User: Which surface of this adenylyl-sulfate kinase from Pseudomonadota does the 64-residue minibinder cover?

Target: MKILVMGLPGSGKTYLSERLQPLLEAAWFNADKVRSMAGDWDFSEEARTRQSLRMKSIADFESSHGRIVICDFVCPTKETRDIFSADVLIWMDTIKEGRFEDTNALFENPKKVDFHVKEWNDHNHNDIAEEIKKNV

Starting binder: QHRPPDAEERQIFANLGEVLRELGENWLRFIAEVRADGPASRIDQIAMRSLVGLMERHEAFLAQ

Co-folded model of the target and the binder:
């Protein structure tokens, strides 16, 4: 099972992912950490495609071995989300604008969303984990 | 083993191998930072464990 936690920078992707991971006993890959280890500091459209492909390659392998895997990254466009091809999409929609204007302008609201987080609270990760466990 | 891997499974494996080559050049620095108590955050520890687990599963697949 591939879980995508996506949203604008500063929306709480890492915060949710960190709390969700132990409840699901999942593998967790933070895309910024993966980008850092790959030594890929390009932020062009082509670089976003490369990053989505890296995250897909990791997640496909873990998922094909029966693990639940969480990947958290902005994943701002339908194209980048289609490349990753998540089983479960979590949209962190807690802010309308992040710090980066080009990311804000590029960002396309996802239409097919399994979990739509509109507000921060201390129980979102518990509710989401319970719902995911029903379908595992 | 139940059966040899099919073309899709082989492609998934090959795609991961490419990513691991990219990460492997820098992950030793990451581990050194964690061991030196540099990035002490729970996030970095979880990312390291997930990456080590990924590499171990990849190596186990090669041994089949």

Reply: Its three helices cover a strand and neighbouring helices of the target, where Trp28, Phe29, Met37, Ile58 and Phe61 form a hydrophobic patch bordered by charged residues. All structures and binding changes here are computational predictions, not observations. Each design is made from, and compared with, the best so far, called the incumbent.

User: What does the binder swap L54E do?

Reply: Binder Leu54 nestles among target Phe29, Ile58, Phe61 and Glu62. The swap is predicted to be severely damaging, and no reliable pose emerges. It probably buries a negative charge in an oily pocket, beside another negative charge.

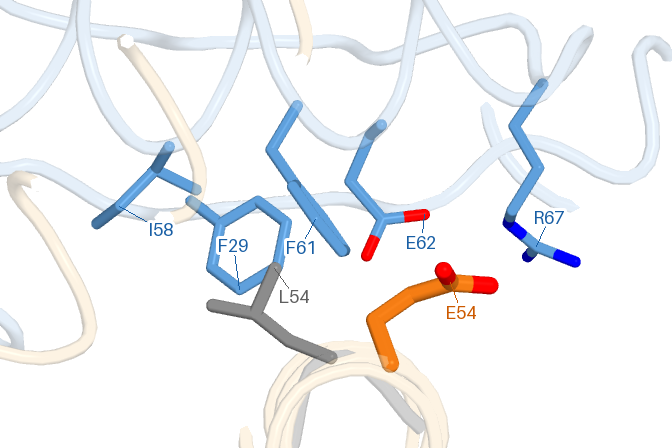
L54E overlaid on the incumbent's pose, with the old side chain gray, the new one orange, and target residues including Phe29, Ile58 and Phe61 blue. Dashes in these pictures mark polar contacts in a single prediction; the text counts only contacts that most of the models share.

User: And R57W?

Reply: Binder Arg57 lies against target Phe61 and the like-charged Arg67, and forms a salt bridge with Glu62. Tryptophan is predicted to be very damaging. The binder's placement becomes uncertain, but losing the salt bridge is a plausible cause.

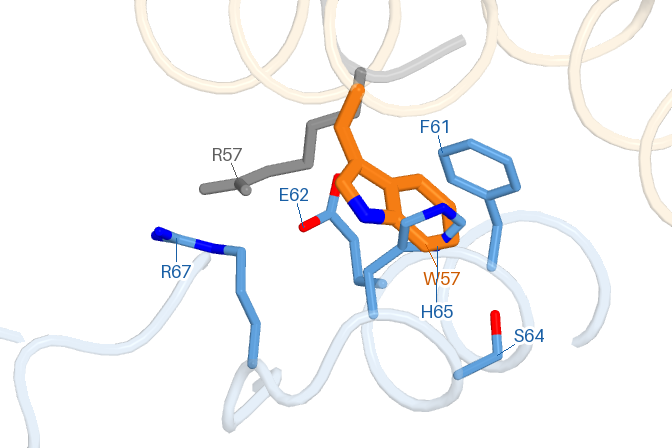
R57W overlaid on the incumbent's pose, near target Phe61, Glu62 and Arg67.

User: What about N15V with L54G?

Reply: Binder Asn15 only grazes target Ser57, while Leu54 fills the pocket by target Phe29. This design is predicted to be strongly damaging and has no dependable pose. Glycine would leave the pocket empty and loosen the helix, though neither swap is tested alone.

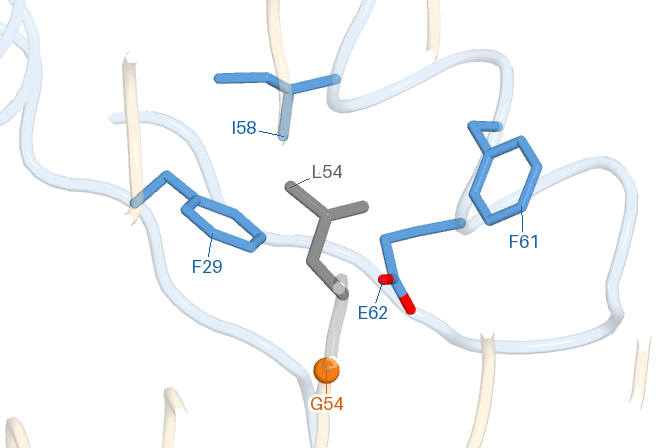
L54G overlaid on the incumbent's pose, among target Phe29, Ile58, Phe61 and Glu62.

User: How does N26I fare?

Reply: Binder Asn26, in the second helix, rests on target Met37 and hydrogen-bonds to its backbone. The swap is predicted to be highly damaging, leaving the pose unresolved. Isoleucine's side chain cannot make that bond, which likely matters.

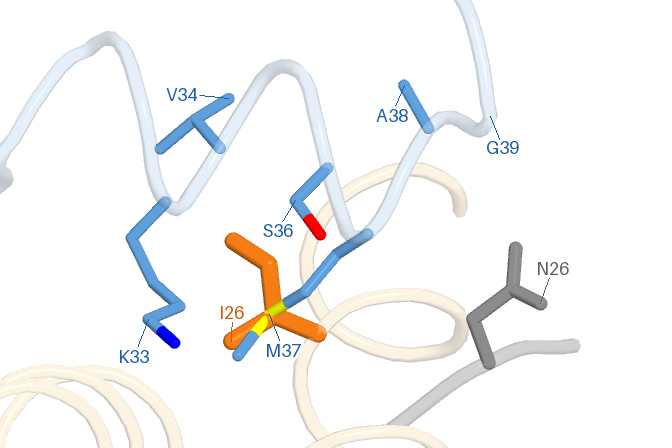
N26I overlaid on the incumbent's pose, beside target Ser36, Met37 and Ala38.

User: Suppose I12G comes with L54F?

Reply: Binder Ile12, in the first helix, touches target Asp60 and Phe61, and Leu54 meets that same ring. Together the swaps are predicted to be damaging. No trustworthy pose shows whether lost packing or added bulk is responsible.

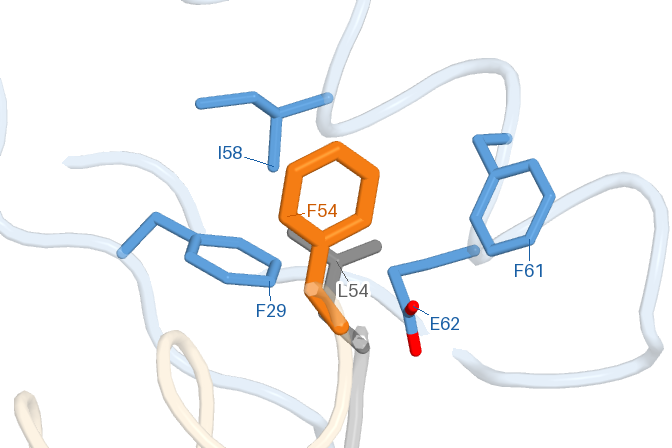
L54F in the paired design, with target Phe29, Ile58, Phe61 and Glu62.

User: And L54F alone?

Reply: Only the leucine in the target's Phe29 pocket changes. This too is predicted to be damaging, again without a reliable pose. Phenylalanine therefore does harm by itself, perhaps because a rigid ring fits poorly despite being hydrophobic.

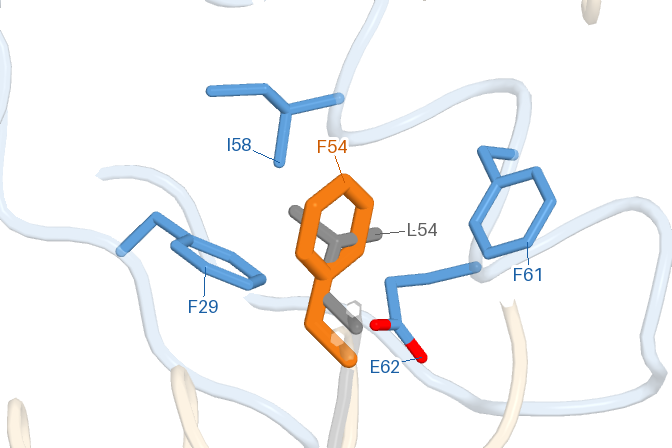
L54F alone, with target Phe29, Ile58, Phe61 and Glu62.

User: What happens with L54A and R57K?

Reply: Binder Leu54 and Arg57 both reach target Phe61 and Glu62 from the third helix. The pair is predicted to be severely damaging, and the binder cannot be placed with confidence. Alanine may underfill the pocket and lysine may pair less well with target Glu62, but their shares are unknown.

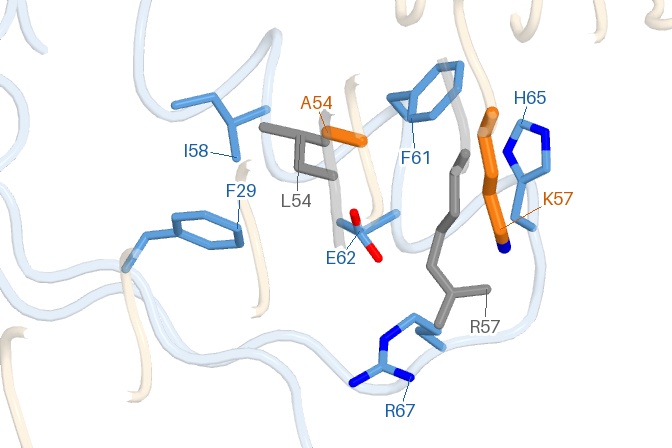
L54A and R57K overlaid on the incumbent's pose, near target Phe29, Phe61 and Glu62.

User: How about L23V with A47N?

Reply: Binder Leu23 sits against target Met37 and Ala38, and binder Ala47 hardly reaches target Lys33. This design is predicted to be strongly advantageous and becomes the incumbent. Val23 keeps the same partners, Asn47 hydrogen-bonds to the backbone of target Asn30, and binder Ser50 gains contact with target Ala27. The new bond to the strand may explain the gain, although the swaps are not separated.

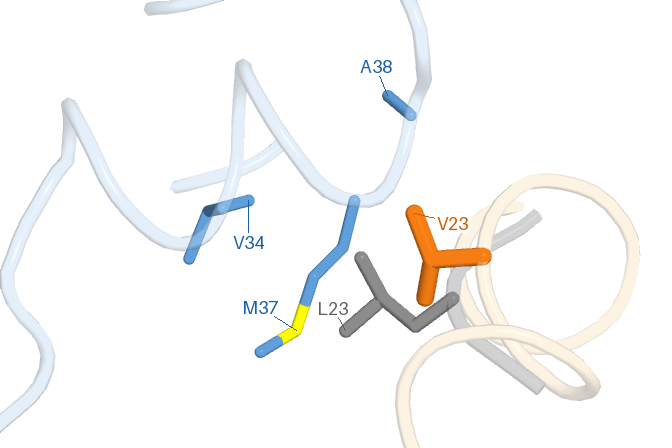
L23V beside target Val34, Met37 and Ala38.

User: What does I43S do?

Reply: In the incumbent, binder Ile43 touches target Thr14 and Trp28. Serine is predicted to be advantageous and is carried forward. It retains the Trp28 contact, while binder Asn47 settles against target Trp28 and Lys33, and binder Phe30 also reaches Lys33. Binder Arg42 loses its salt bridge to target Glu18, and binder Trp27 eases off target Met37. A smaller side chain may let the third helix seat better.

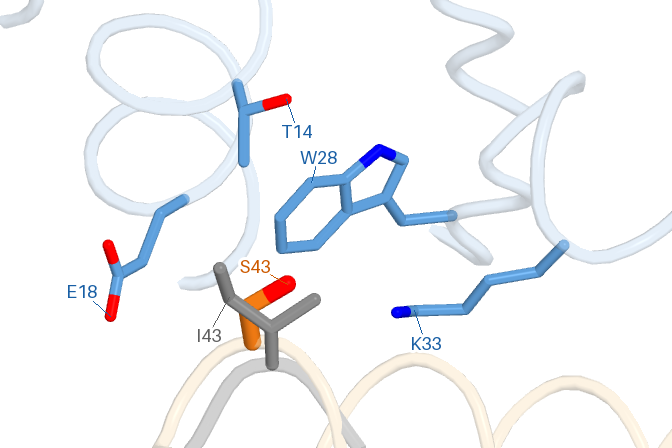
I43S among target Thr14, Glu18, Trp28 and Lys33.

User: And F13A with V23L?

Reply: Binder Phe13 just brushes target Phe61, while Val23 contacts target Met37 and Ala38. The combination is predicted to be advantageous, so both swaps stay. The restored Leu23 has the same partners. Ala13 and the binder's own Phe61 now lie against target Phe61, while binder Arg57 loses a contact with target His65. Removing a bulky ring may allow closer packing, though neither swap is isolated. Evidently the earlier gain can survive without valine.

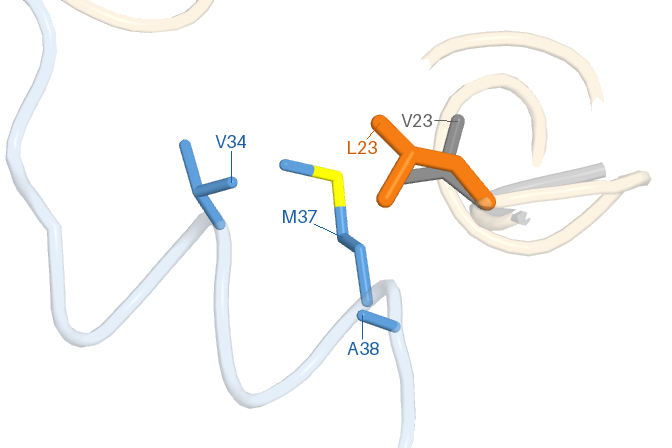
V23L beside target Val34, Met37 and Ala38.

User: What of E22R with F30D?

Reply: Binder Glu22 touches target Ala38 and forms a salt bridge with Arg54, near the like-charged Asp40. Binder Phe30 covers target Lys33 and Met37. These swaps are predicted to be very damaging. Arg22 merely skims target Met37, and Asp30 scarcely meets target Ser36 and Met37. Losing the charge pair and the hydrophobic cover could each contribute.

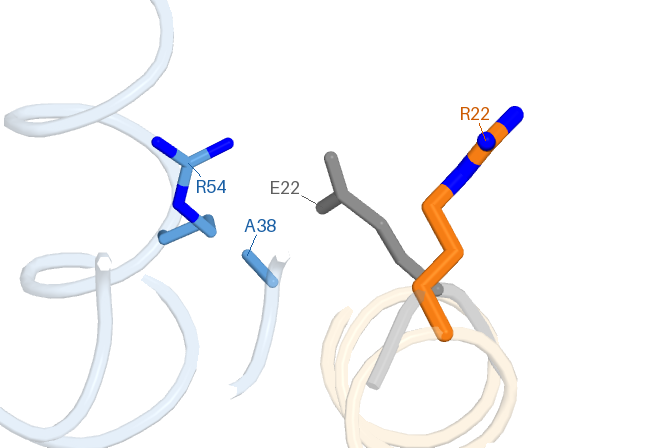
E22R with target Ala38 and Arg54.

User: How does W27A turn out?

Reply: Binder Trp27 now has only marginal contact with target Met37. Alanine is predicted to be advantageous and joins the incumbent. It touches Met37 just as lightly, so the contacts do not explain the result.

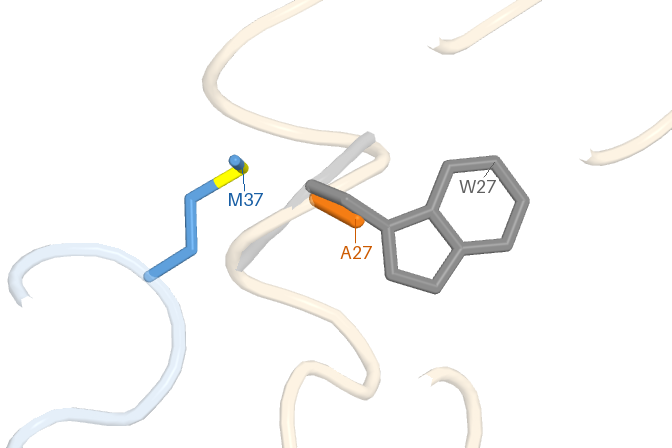
W27A next to target Met37.

User: What about V19Y with S50V?

Reply: Binder Val19 leans on target Arg54 and Ile58. Binder Ser50 fits against target Ala27 and Phe29, hydrogen-bonding to the backbone of Trp28. The design is predicted to be highly damaging, with no credible pose. Valine lacks the bonding hydroxyl, and tyrosine may be too large.

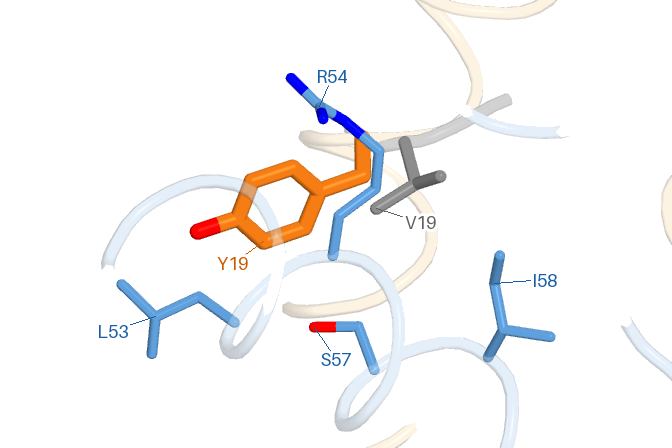
V19Y near target Leu53, Arg54, Ser57 and Ile58.

User: And S50N with L54H?

Reply: Binder Ser50 bonds to the target strand, a helical turn from Leu54 in its pocket. Swapping both is predicted to be strongly damaging. Yet both positions keep their partners, and His54 adds a hydrogen bond to target Glu62. Binder Asn47 and Leu51 lose contact with target Trp28 and Phe29, respectively. Burying a polar ring and disturbing nearby packing may cost more than the bond returns.

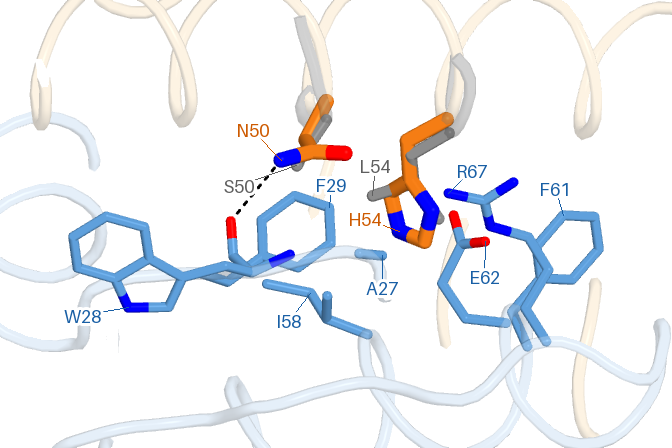
S50N and L54H with target Ala27, Trp28, Phe29, Ile58, Phe61 and Glu62.

User: What does A13S do?

Reply: Binder Ala13 rests against target Phe61. Serine is predicted to be tolerated, with about the same standing, so the incumbent keeps alanine. The ring contact fades while binder Ser43 gains a hydrogen bond to target Lys33, and these changes may offset each other.

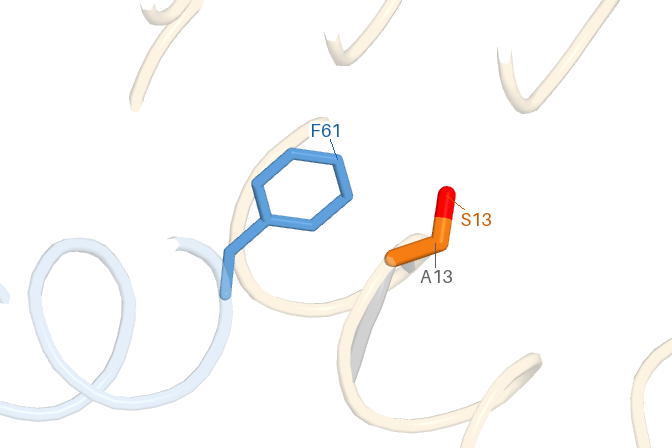
A13S beside target Phe61.

User: How about V19Y with S50M?

Reply: Binder Val19 contacts target Arg54 and Ile58, and Ser50 bonds to the backbone of target Trp28. This pairing is predicted to be severely damaging. Tyr19 meets target Leu53, Arg54 and Ser57 but misses Ile58. Met50 spreads over target Gln21, Ala27, Trp28 and Phe29 without the hydrogen bond. Among other shifts, binder Asn26 and Ile46 lose packing against target Met37 and Gln21, respectively. The added bulk probably disrupts a close fit, though neither swap can be blamed alone.

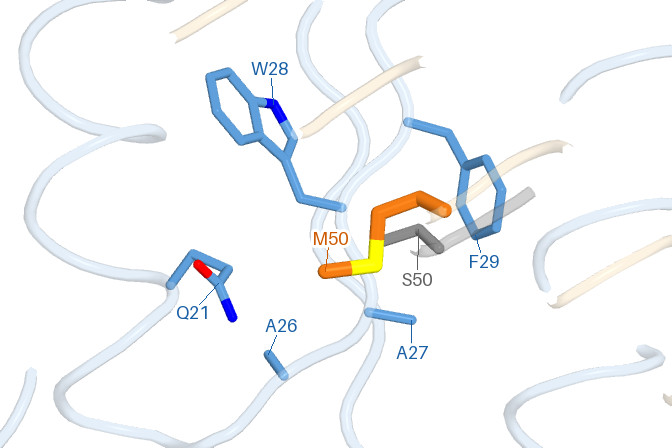
S50M with target Gln21, Ala27, Trp28 and Phe29.

User: Which design stands best overall?

Reply: The one carrying F13A, W27A, I43S and A47N. Relative to the start, this set is predicted to be strongly advantageous, and its interface is modelled with confidence.

Best binder: QHRPPDAEERQIAANLGEVLRELGENALRFIAEVRADGPASRSDQINMRSLVGLMERHEAFLAQ

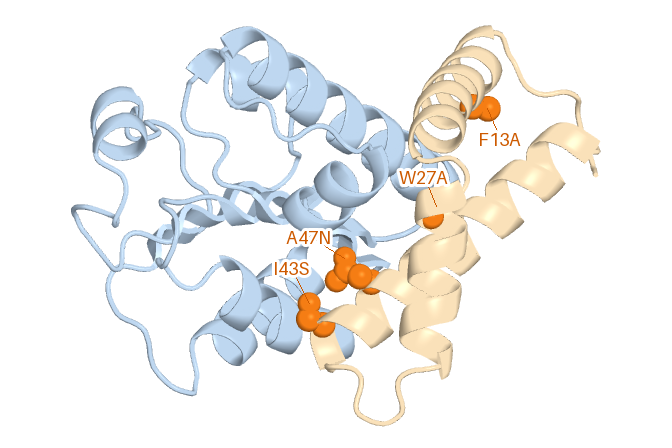
The whole final complex, with the target pale blue, the binder pale orange and side chains that differ from the start as orange spheres.

User: So what does this target want from a binder?

Reply: The predictions favor leucine at binder position 54, among target Phe29, Ile58 and Phe61. Glutamate or phenylalanine there is damaging alone, as are paired designs containing glycine, alanine or histidine. Binder Ile12, Leu16, Val19, Leu23, Phe30 and Leu51 extend the hydrophobic cover from target Phe61 to Met37.

They also favor compact polar side chains that bond to the target's backbone: binder Asn26 to Met37, Asn47 to Asn30, and Ser50 to Trp28. Around these, binder Glu22, Asp44 and Arg57 pair with target Arg54, Lys33 and Glu62, respectively. Small residues appear to suit binder positions 13, 27 and 43.

The predictions argue against trading binder Asn26 or Arg57 for a hydrophobic residue. On the weaker evidence of paired swaps, they also disfavor bulk at binder positions 19 and 50, charge reversal at 22 and an acid at 30.